Mutating a minibinder against a cupin barrel protein

The target was a bacterial Cupin 2 conserved barrel domain protein.

Target sequence: MSDSTIIKIDSHHSPKGNDGEKYLASGKNVSMRLWENEQPSDDKEPVSRPYETVGYVISGRAELHSEGQVVVLEPGNSWVVPKGAAHTYKILEGFTAVEATTPPAQVHGREDKQV

Starting binder sequence: SEERLERKYKEAVEELERLIEVLKNIPYEEYNYDDFDRAMRLYQFLYAHSKDEEEKERASEMFQEVINLQNEREEELANQ

In silico complex, binder last:
């Protein structure tokens, strides 16, 4: 593709992953996803991911449980989940946030398979 | 330049269609995340150069199919 092409995606047209997350713009090394109006649910087991995540809260409230620590995420907050950190989210009220990951979350484990 | 972009647009549509067919027929042992990344690149290019909402919706639908195929493949692998 030409390096001069400006990529712009409207989330209205964004495809959704299996958990309902919307795929936003993605570069080669970083991608964004939108979690839109996530509702409270049963507690989820912690997971570890092969990517680093940073996020920003648009609306609602959630707890981030990571490596034995807990913080409350509210609009205007941002957070970091380091690569490999065991974590889970507990949604407290309709939670909308954007996340960016490196490497892109949709291709996690790519380097391992190509070695 | 406009003529070149229109040709690239058409070629990108055809390439994404071919990639979807390849992904439908990938043997379980040959799973490859690079094809997903390429589909994402084609989708974003198509979206950026779509002339109207219909073309944007079509590009989005094509990539949604890629996502669905990826999820089905990962579920199959997890059950092995």
């Amino acid at each position: 593709m030409s390096d001069s092409t400006i990529i712009k995606i409207d989330s209205h047209h964004s495809p959704k992953g299996n958990d309902g997350e919307k795929y936003l713009a993605s570069g080669k090394n970083v991608s964004m996803r939108l979690w839109e109006n996530e509702q409270p649910s049963d507690d989820k087991e912690p997971v570890s991911r092969p990517y680093e995540t940073v996020g920003y809260v648009i609306s609602g409230r959630a707890e981030l449980h990571s490596e034995g620590q807990v913080v409350v995420l509210e609009p205007g907050n941002s957070w970091v989940v380091p690569k490999g950190a065991a974590h889970t989210y507990k949604i407290l009220e309709g939670f909308t946030a954007v996340e960016a990951t490196t490497p892109p979350a949709q291709v996690h484990g790519r380097e391992d398979k190509q070695v | 330049s406009e003529e070149r972009l229109e040709r690239k647009y058409k070629e990108a549509v055809e390439e994404l269609e071919r990639l979807i067919e390849v992904l439908k027929n990938i043997p379980y042992e040959e799973y490859n995340y690079d094809d997903f990344d390429r589909a994402m690149r084609l989708y974003q290019f198509l979206y950026a150069h779509s002339k109207d909402e219909e073309e944007k919706e079509r590009a989005s639908e094509m990539f949604q199919e890629v996502i669905n195929l990826q999820n089905e493949r990962e579920e199959e692998l997890a059950n092995q």

Every structure and change in binding described here was predicted by computation, not measured.

1. The first design changed the binder's D to H at position 34 and F to W at position 63. D34 had no lasting target contact, while F63 rested on target P15. The change was predicted to hurt binding, so the starting sequence remained the reference, the design to beat. The mutant could not be placed reliably on the target, leaving no contacts to explain the loss.

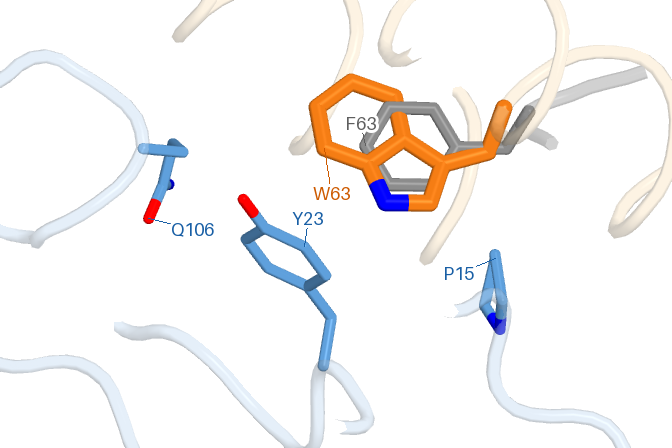
F to W at binder position 63, with the old side chain gray, the new one orange, and target P15, Y23 and Q106 blue. Each close-up shows one of several predicted models, with close polar atoms joined by dashes; a bond that most other predictions lack is treated as absent in the text.

2. Two aromatics in the binder's second helix were replaced, Y to P at position 33 and F to E at position 36. Y33 had touched target V107 and R110, and F36 target Q106. This design was expected to bind more tightly and became the reference. P33 lay against target R110, while E36 met target V107 and hydrogen-bonded to the backbone and side chain of H108. Binder Q70 also gained a bond to the target's Q106 backbone. Polar partners may suit this stretch, though neither mutation was tested alone.

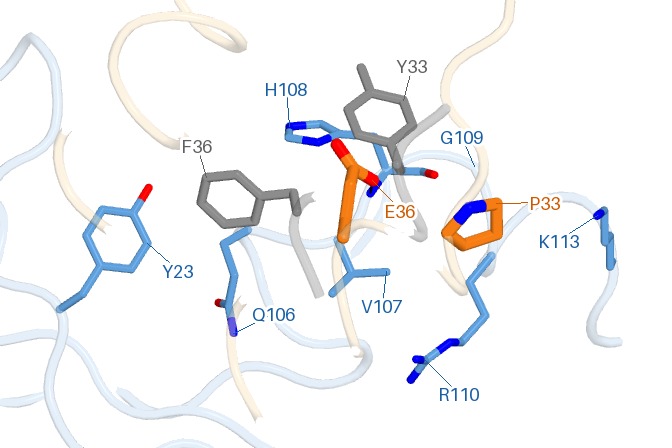
Y to P at position 33 and F to E at position 36, beside target Q106, V107, H108 and R110.

3. Next came M to W at position 40 and A to H at position 48. M40 had rested on target S26, and A48 had grazed target T5, I6 and I7. For predicted binding, the pair was very harmful and was dropped. No dependable bound structure emerged, so the cause was unclear.

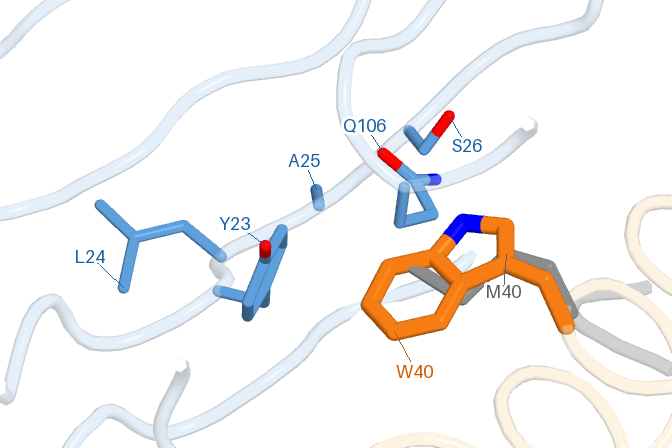
M to W at position 40, near target Y23, L24, S26 and Q106.

4. A to H at position 48 was then paired with A to F at position 12, a first-helix site without a regular target partner. The mutant's computed binding was greatly diminished. Yet F12 reached target M1, and H48 hydrogen-bonded to the target backbone at I6 and K8. Binder Y47 and H49 lost their packing on target K8 and T5 respectively, so the new contacts may have come at their neighbors' expense.

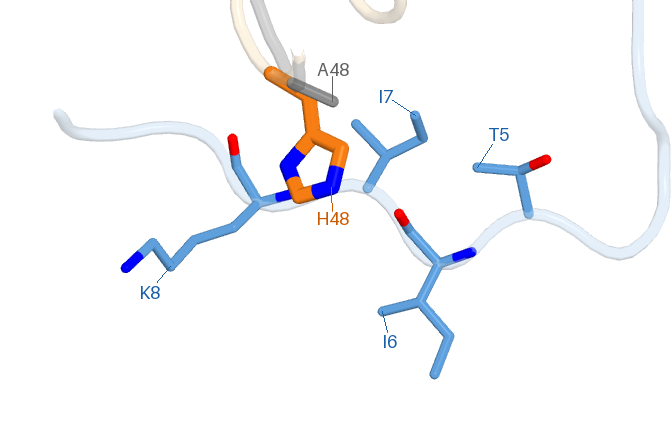
A to H at position 48, alongside target T5, I6, I7 and K8.

5. This design combined R to E at position 41, Y to H at position 47 and A to H at position 48. R41 had bonded to the target's S26 backbone, Y47 had engaged target K8, I9, D10 and H13, and A48 had only skimmed the surface. The modelled complex bound more tightly, and all three mutations were kept. H48 again bonded to the target backbone at I6 and K8, H47 retained the bond to the target's D10 backbone, and E41 sat near target K28. The smaller ring at 47 may have let H48 settle in, while an acid plausibly suited the nearby lysine.

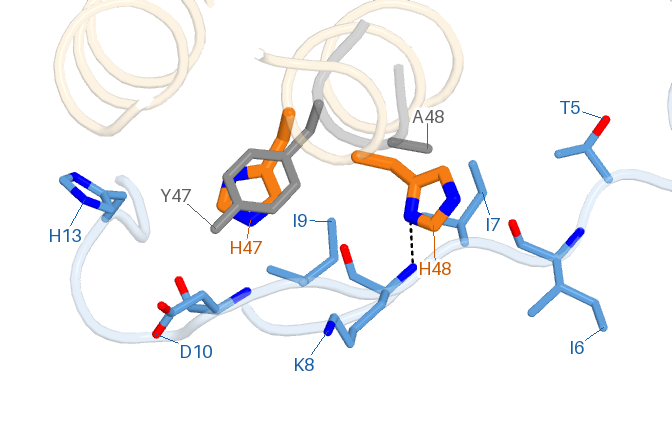
Y to H at position 47 and A to H at position 48, with target I6, K8, I9, D10 and H13.

6. The next mutations were D to T at position 37, E to Q at position 53 and K to R at position 56. D37 had touched target V107 and formed a salt bridge with R110, while the other two leaned on target H13. Predicted binding strength was far lower than for the reference. Q53 and R56 still met that histidine, but T37 only brushed target V107, making the lost charge pair a likely contributor.

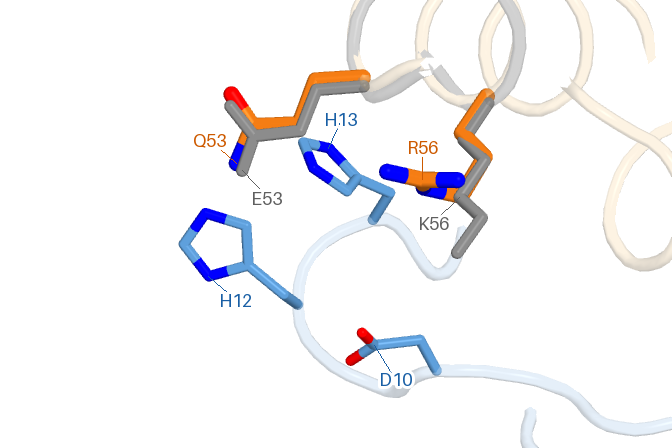
E to Q at position 53 and K to R at position 56, near target D10, H12 and H13.

7. Two binder glutamines changed, Q to H at position 44 and Q to L at position 70. They had hydrogen-bonded to the target backbone at S26 and Q106 respectively. In the prediction, the change seemed to hurt badly. H44 preserved its bond and its packing on target I7 and I9. L70 still touched target H108, but a leucine side chain cannot hydrogen-bond, which may explain part of the loss.

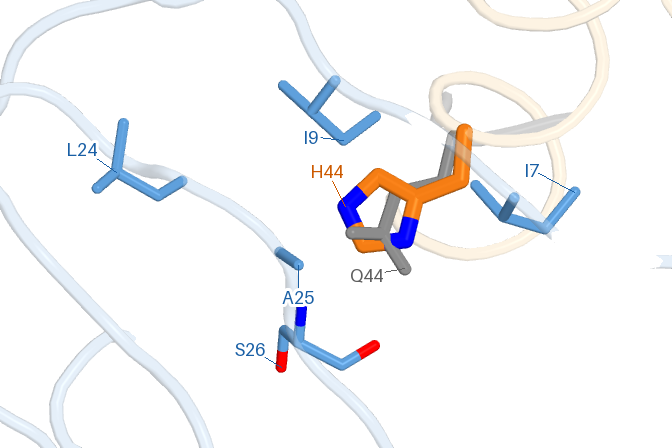
Q to H at position 44, among target I7, I9, A25 and S26.

8. This design carried P to E at position 33, E to D at position 41 and I to V at position 67. On the target, P33 had touched G109 and R110, E41 had grazed K28, and I67 had covered P15, K16 and Y23. The variant was expected to bind less tightly than the reference. E33 gained a salt bridge to target R110, but D41 fell out of reach and V67 kept only target Y23. Shortening those side chains perhaps cost more than the bridge returned.

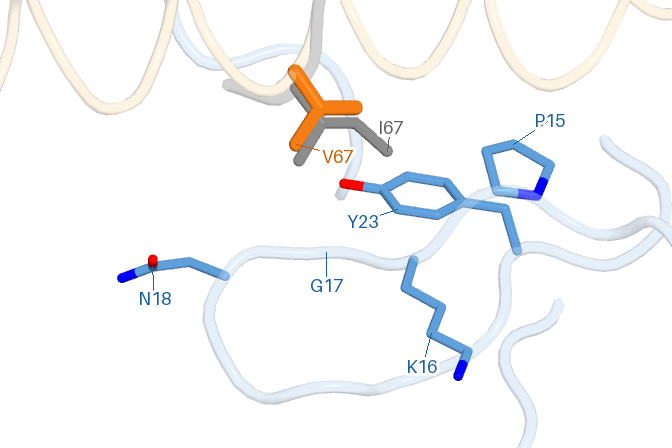
I to V at position 67, facing target P15, K16 and Y23.

9. R to Q at position 38 accompanied E to R at position 53. R38 had no persistent target partner, and E53 lay against target H13. For binding, the pair was computed to be harmful. Q38 stayed off the target and R53 kept the histidine contact, so the contacts offered no clear explanation.

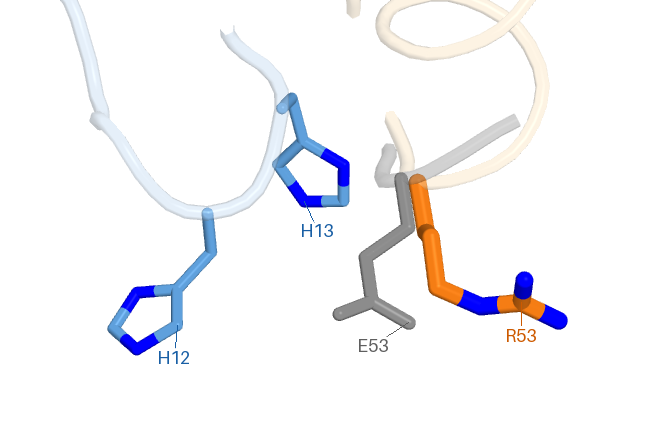
E to R at position 53, next to target H12 and H13.

10. Hydrophobic residues came in with E to L at position 41 and Q to I at position 64. E41 had brushed target K28, while Q64 had touched target P15 and bonded to the K16 backbone. The mutant's predicted binding was sharply diminished. L41 found no partner, and I64 spread over target P15, K16, G17 and Y23. That wider packing apparently could not replace the backbone bonds lost here and at binder Q70.

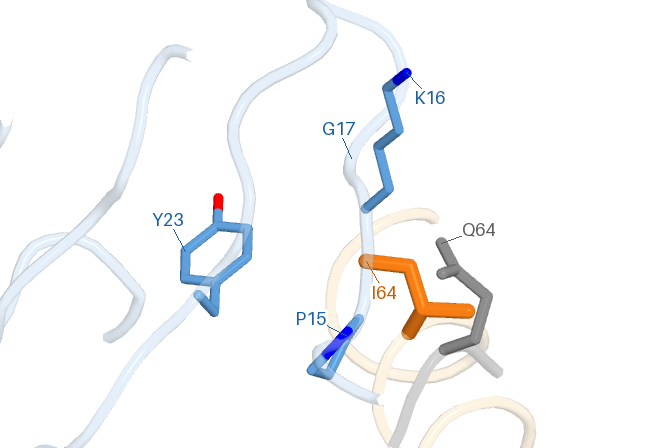
Q to I at position 64, with target P15, K16, G17 and Y23.

11. The next design made F to L at position 45, E to G at position 57 and Q to M at position 70. F45 had grazed target I7, E57 had bonded to target H13, and Q70 had engaged target Q106 and H108. The modelled complex bound less tightly than the reference. L45 still grazed the same residue, G57 lost the hydrogen bond, and M70 lost steady contact altogether. The missing polar interactions probably mattered, and glycine can also loosen a helix.

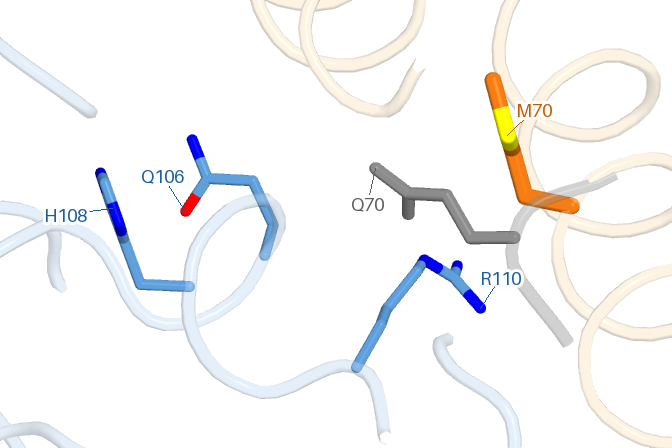
Q to M at position 70, near target Q106, H108 and R110.

12. M to W at position 40 returned, now with N to H at position 71. M40 had touched target S26 and Q106, and N71 target N18. Predicted binding strength was higher, making this the new reference. W40 extended its packing to target Y23 and L24, H71 hydrogen-bonded to target N18, and binder Y43 and H47 gained bonds to the target's H13 backbone. The large ring probably filled its site more fully, although design 3 suggested that its value depended on the accompanying residues.

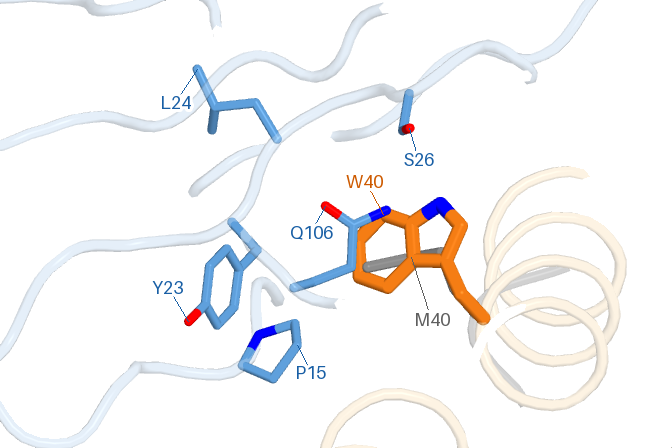
M to W at position 40, among target Y23, L24, S26 and Q106.

13. L to V at position 5 was combined with E to R at position 53. L5 had skimmed target D3, and E53 had hydrogen-bonded to target H13 while lying near the like-charged target D10. The change was predicted to hurt considerably. V5 lost contact, R53 touched the histidine without bonding, and binder Y43 and H47 lost their bonds to its backbone. Preserving this network seemed more important than relieving the repulsion.

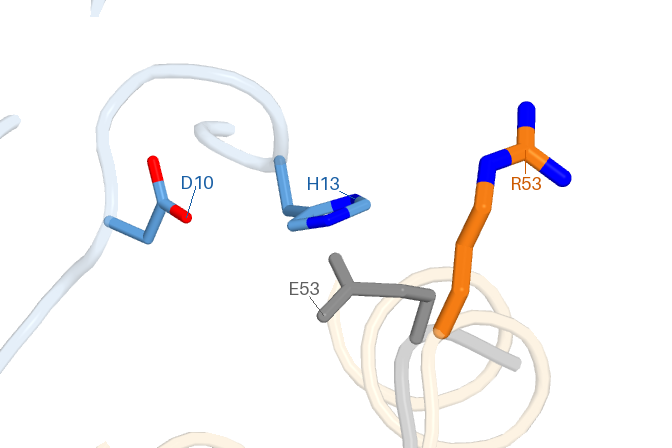
E to R at position 53, beside target D10 and H13.

14. Two rings were exchanged, W to F at position 40 and F to H at position 45. W40 had covered target Y23, L24, S26 and Q106, whereas F45 scarcely reached target I7. The variant was expected to bind about as well as the reference, which stayed in place. F40 kept all those partners except L24, and H45 remained peripheral. A smaller aromatic thus appeared sufficient at position 40.

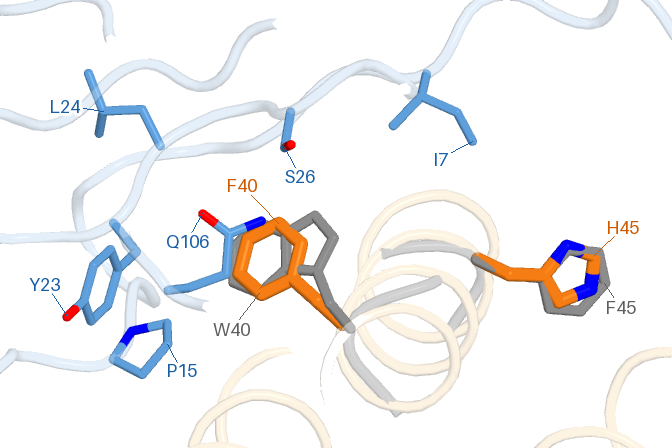
W to F at position 40 and F to H at position 45, with target I7, Y23, L24, S26 and Q106.

15. This design introduced W to P at position 40, E to D at position 57 and Q to V at position 64. W40 had occupied the patch around target Y23, while E57 and Q64 had bonded to target H13 and the K16 backbone respectively. For modelled binding, the set was very harmful. D57 kept its bond, V64 did not, and P40 touched only target V107. Besides giving up aromatic packing, proline well inside a helix probably distorted it, unlike binder P33 near the helix's start.

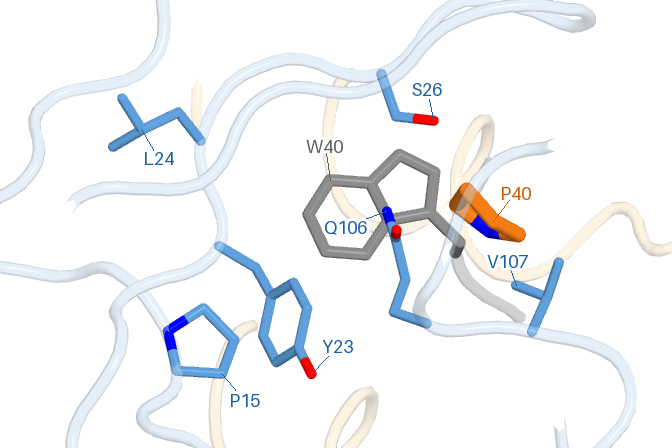
W to P at position 40, near target Y23, L24, S26, Q106 and V107.

16. Next were Q to D at position 44, H to S at position 47 and Q to L at position 70. Each old residue had bonded to the target backbone: Q44 at S26, H47 at D10 and H13, and Q70 at Q106. The mutant's computed binding was greatly diminished. Its placement was too uncertain to read contacts from, but disturbing several backbone anchors together was a plausible cause.

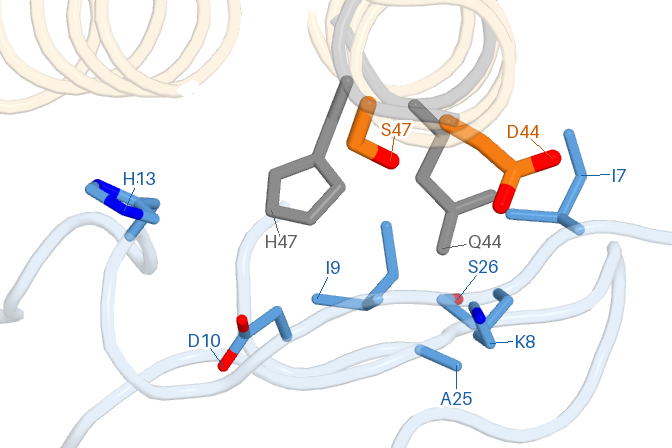
Q to D at position 44 and H to S at position 47, overlaid on the reference's pose beside target I7, I9, D10, H13 and S26.

17. W to M at position 40 and E to R at position 41 were joined by H to Q at position 48. W40 had lain across the target's Y23 patch, E41 had formed a salt bridge with target K28, and H48 had held target I6 through K8. The complex was predicted to bind less tightly than the reference. M40 lost target Y23 and L24, R41 had no lasting partner, and Q48 kept the backbone bonds without the packing. Any of these losses could have contributed.

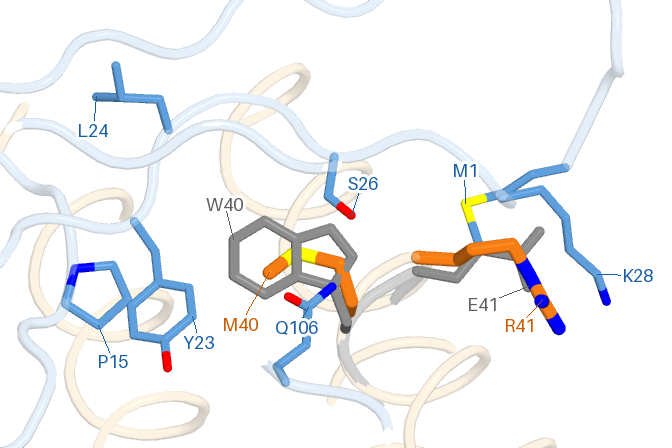
W to M at position 40 and E to R at position 41, with target Y23, L24, S26, K28 and Q106.

18. The binder's third helix received E to K at position 57, F to N at position 63 and L to Y at position 77. E57 had bonded to target H13, F63 had touched target P15 and Q106, and L77 had no regular partner. Predicted binding strength was far below that of the reference. K57 lost the bond, N63 kept only target P15, and Y77 added no contact. Binder W40 also lost some packing, suggesting that F63 might have helped support it.

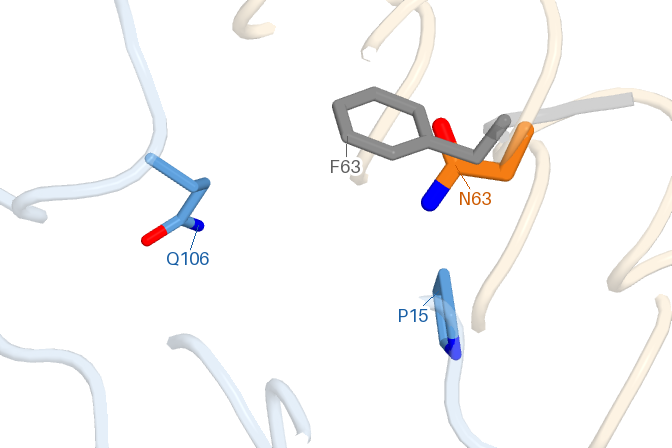
F to N at position 63, facing target P15 and Q106.

19. K to E at position 8 was paired with H to Y at position 47. Binder K8 had grazed target D3, and H47 had bonded to the target backbone at D10 and H13. The change was predicted to hurt severely. E8 made no steady contact. Y47 bonded to target D10, but neither it nor binder Y43 held the H13 backbone. Designs 3 and 4 had also placed binder Y47 beside H48, so that combination may have fitted poorly.

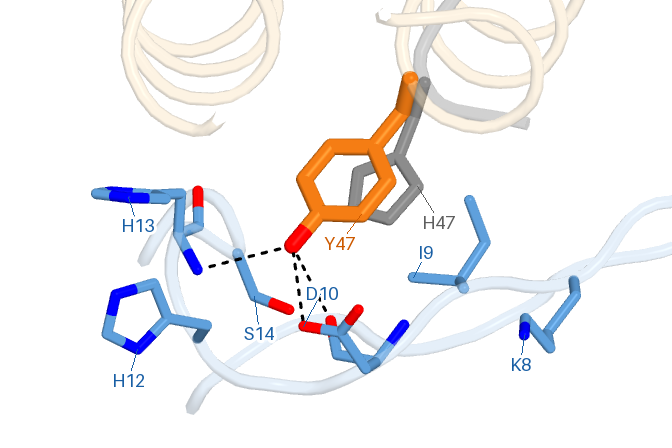
H to Y at position 47, alongside target I9, D10 and H13.

Design 12 was the best overall, with a confidently modelled interface and far better predicted binding than the start. It carried P33 and E36 from design 2, E41, H47 and H48 from design 5, and its own W40 and H71.

Final binder sequence: SEERLERKYKEAVEELERLIEVLKNIPYEEYNPDDEDRAWELYQFLHHHSKDEEEKERASEMFQEVINLQHEREEELANQ

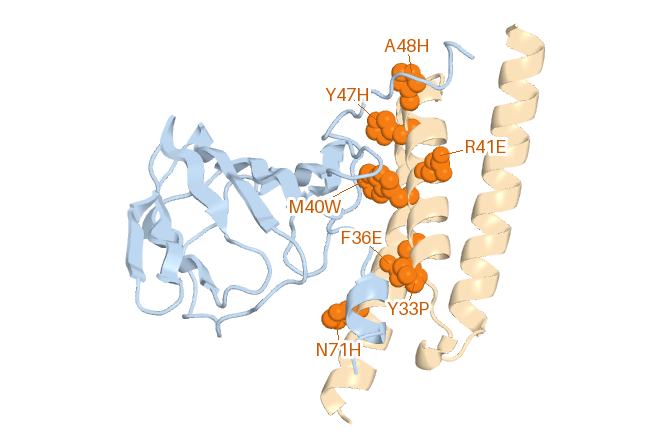
The final complex, with the target pale blue, the binder pale orange, and side chains that differ from the start as orange spheres.

The predictions favored a binder whose second and third helices offered hydrogen bonds to the target's exposed backbone. Histidines at binder positions 47 and 48 served the target loop from I6 to H13, while binder E36, Q44, Q64 and Q70 reached target H108, S26, K16 and Q106 respectively. Binder Y43, E53 and E57 surrounded target H13, and binder H71 bonded to target N18. The favored packing came from an aromatic, W or F, at binder position 40, with F63 and I67, around target P15, Y23 and Q106. Acids at binder positions 37 and 41 complemented target R110 and K28.

The predictions disfavored designs with hydrophobic replacements for binder Q64 or Q70, positive charges at 53 or 57, smaller residues at 63 or 67, proline at 40, or tyrosine at 47 beside H48. Because the mutations always came in groups, each of these preferences remained an inference.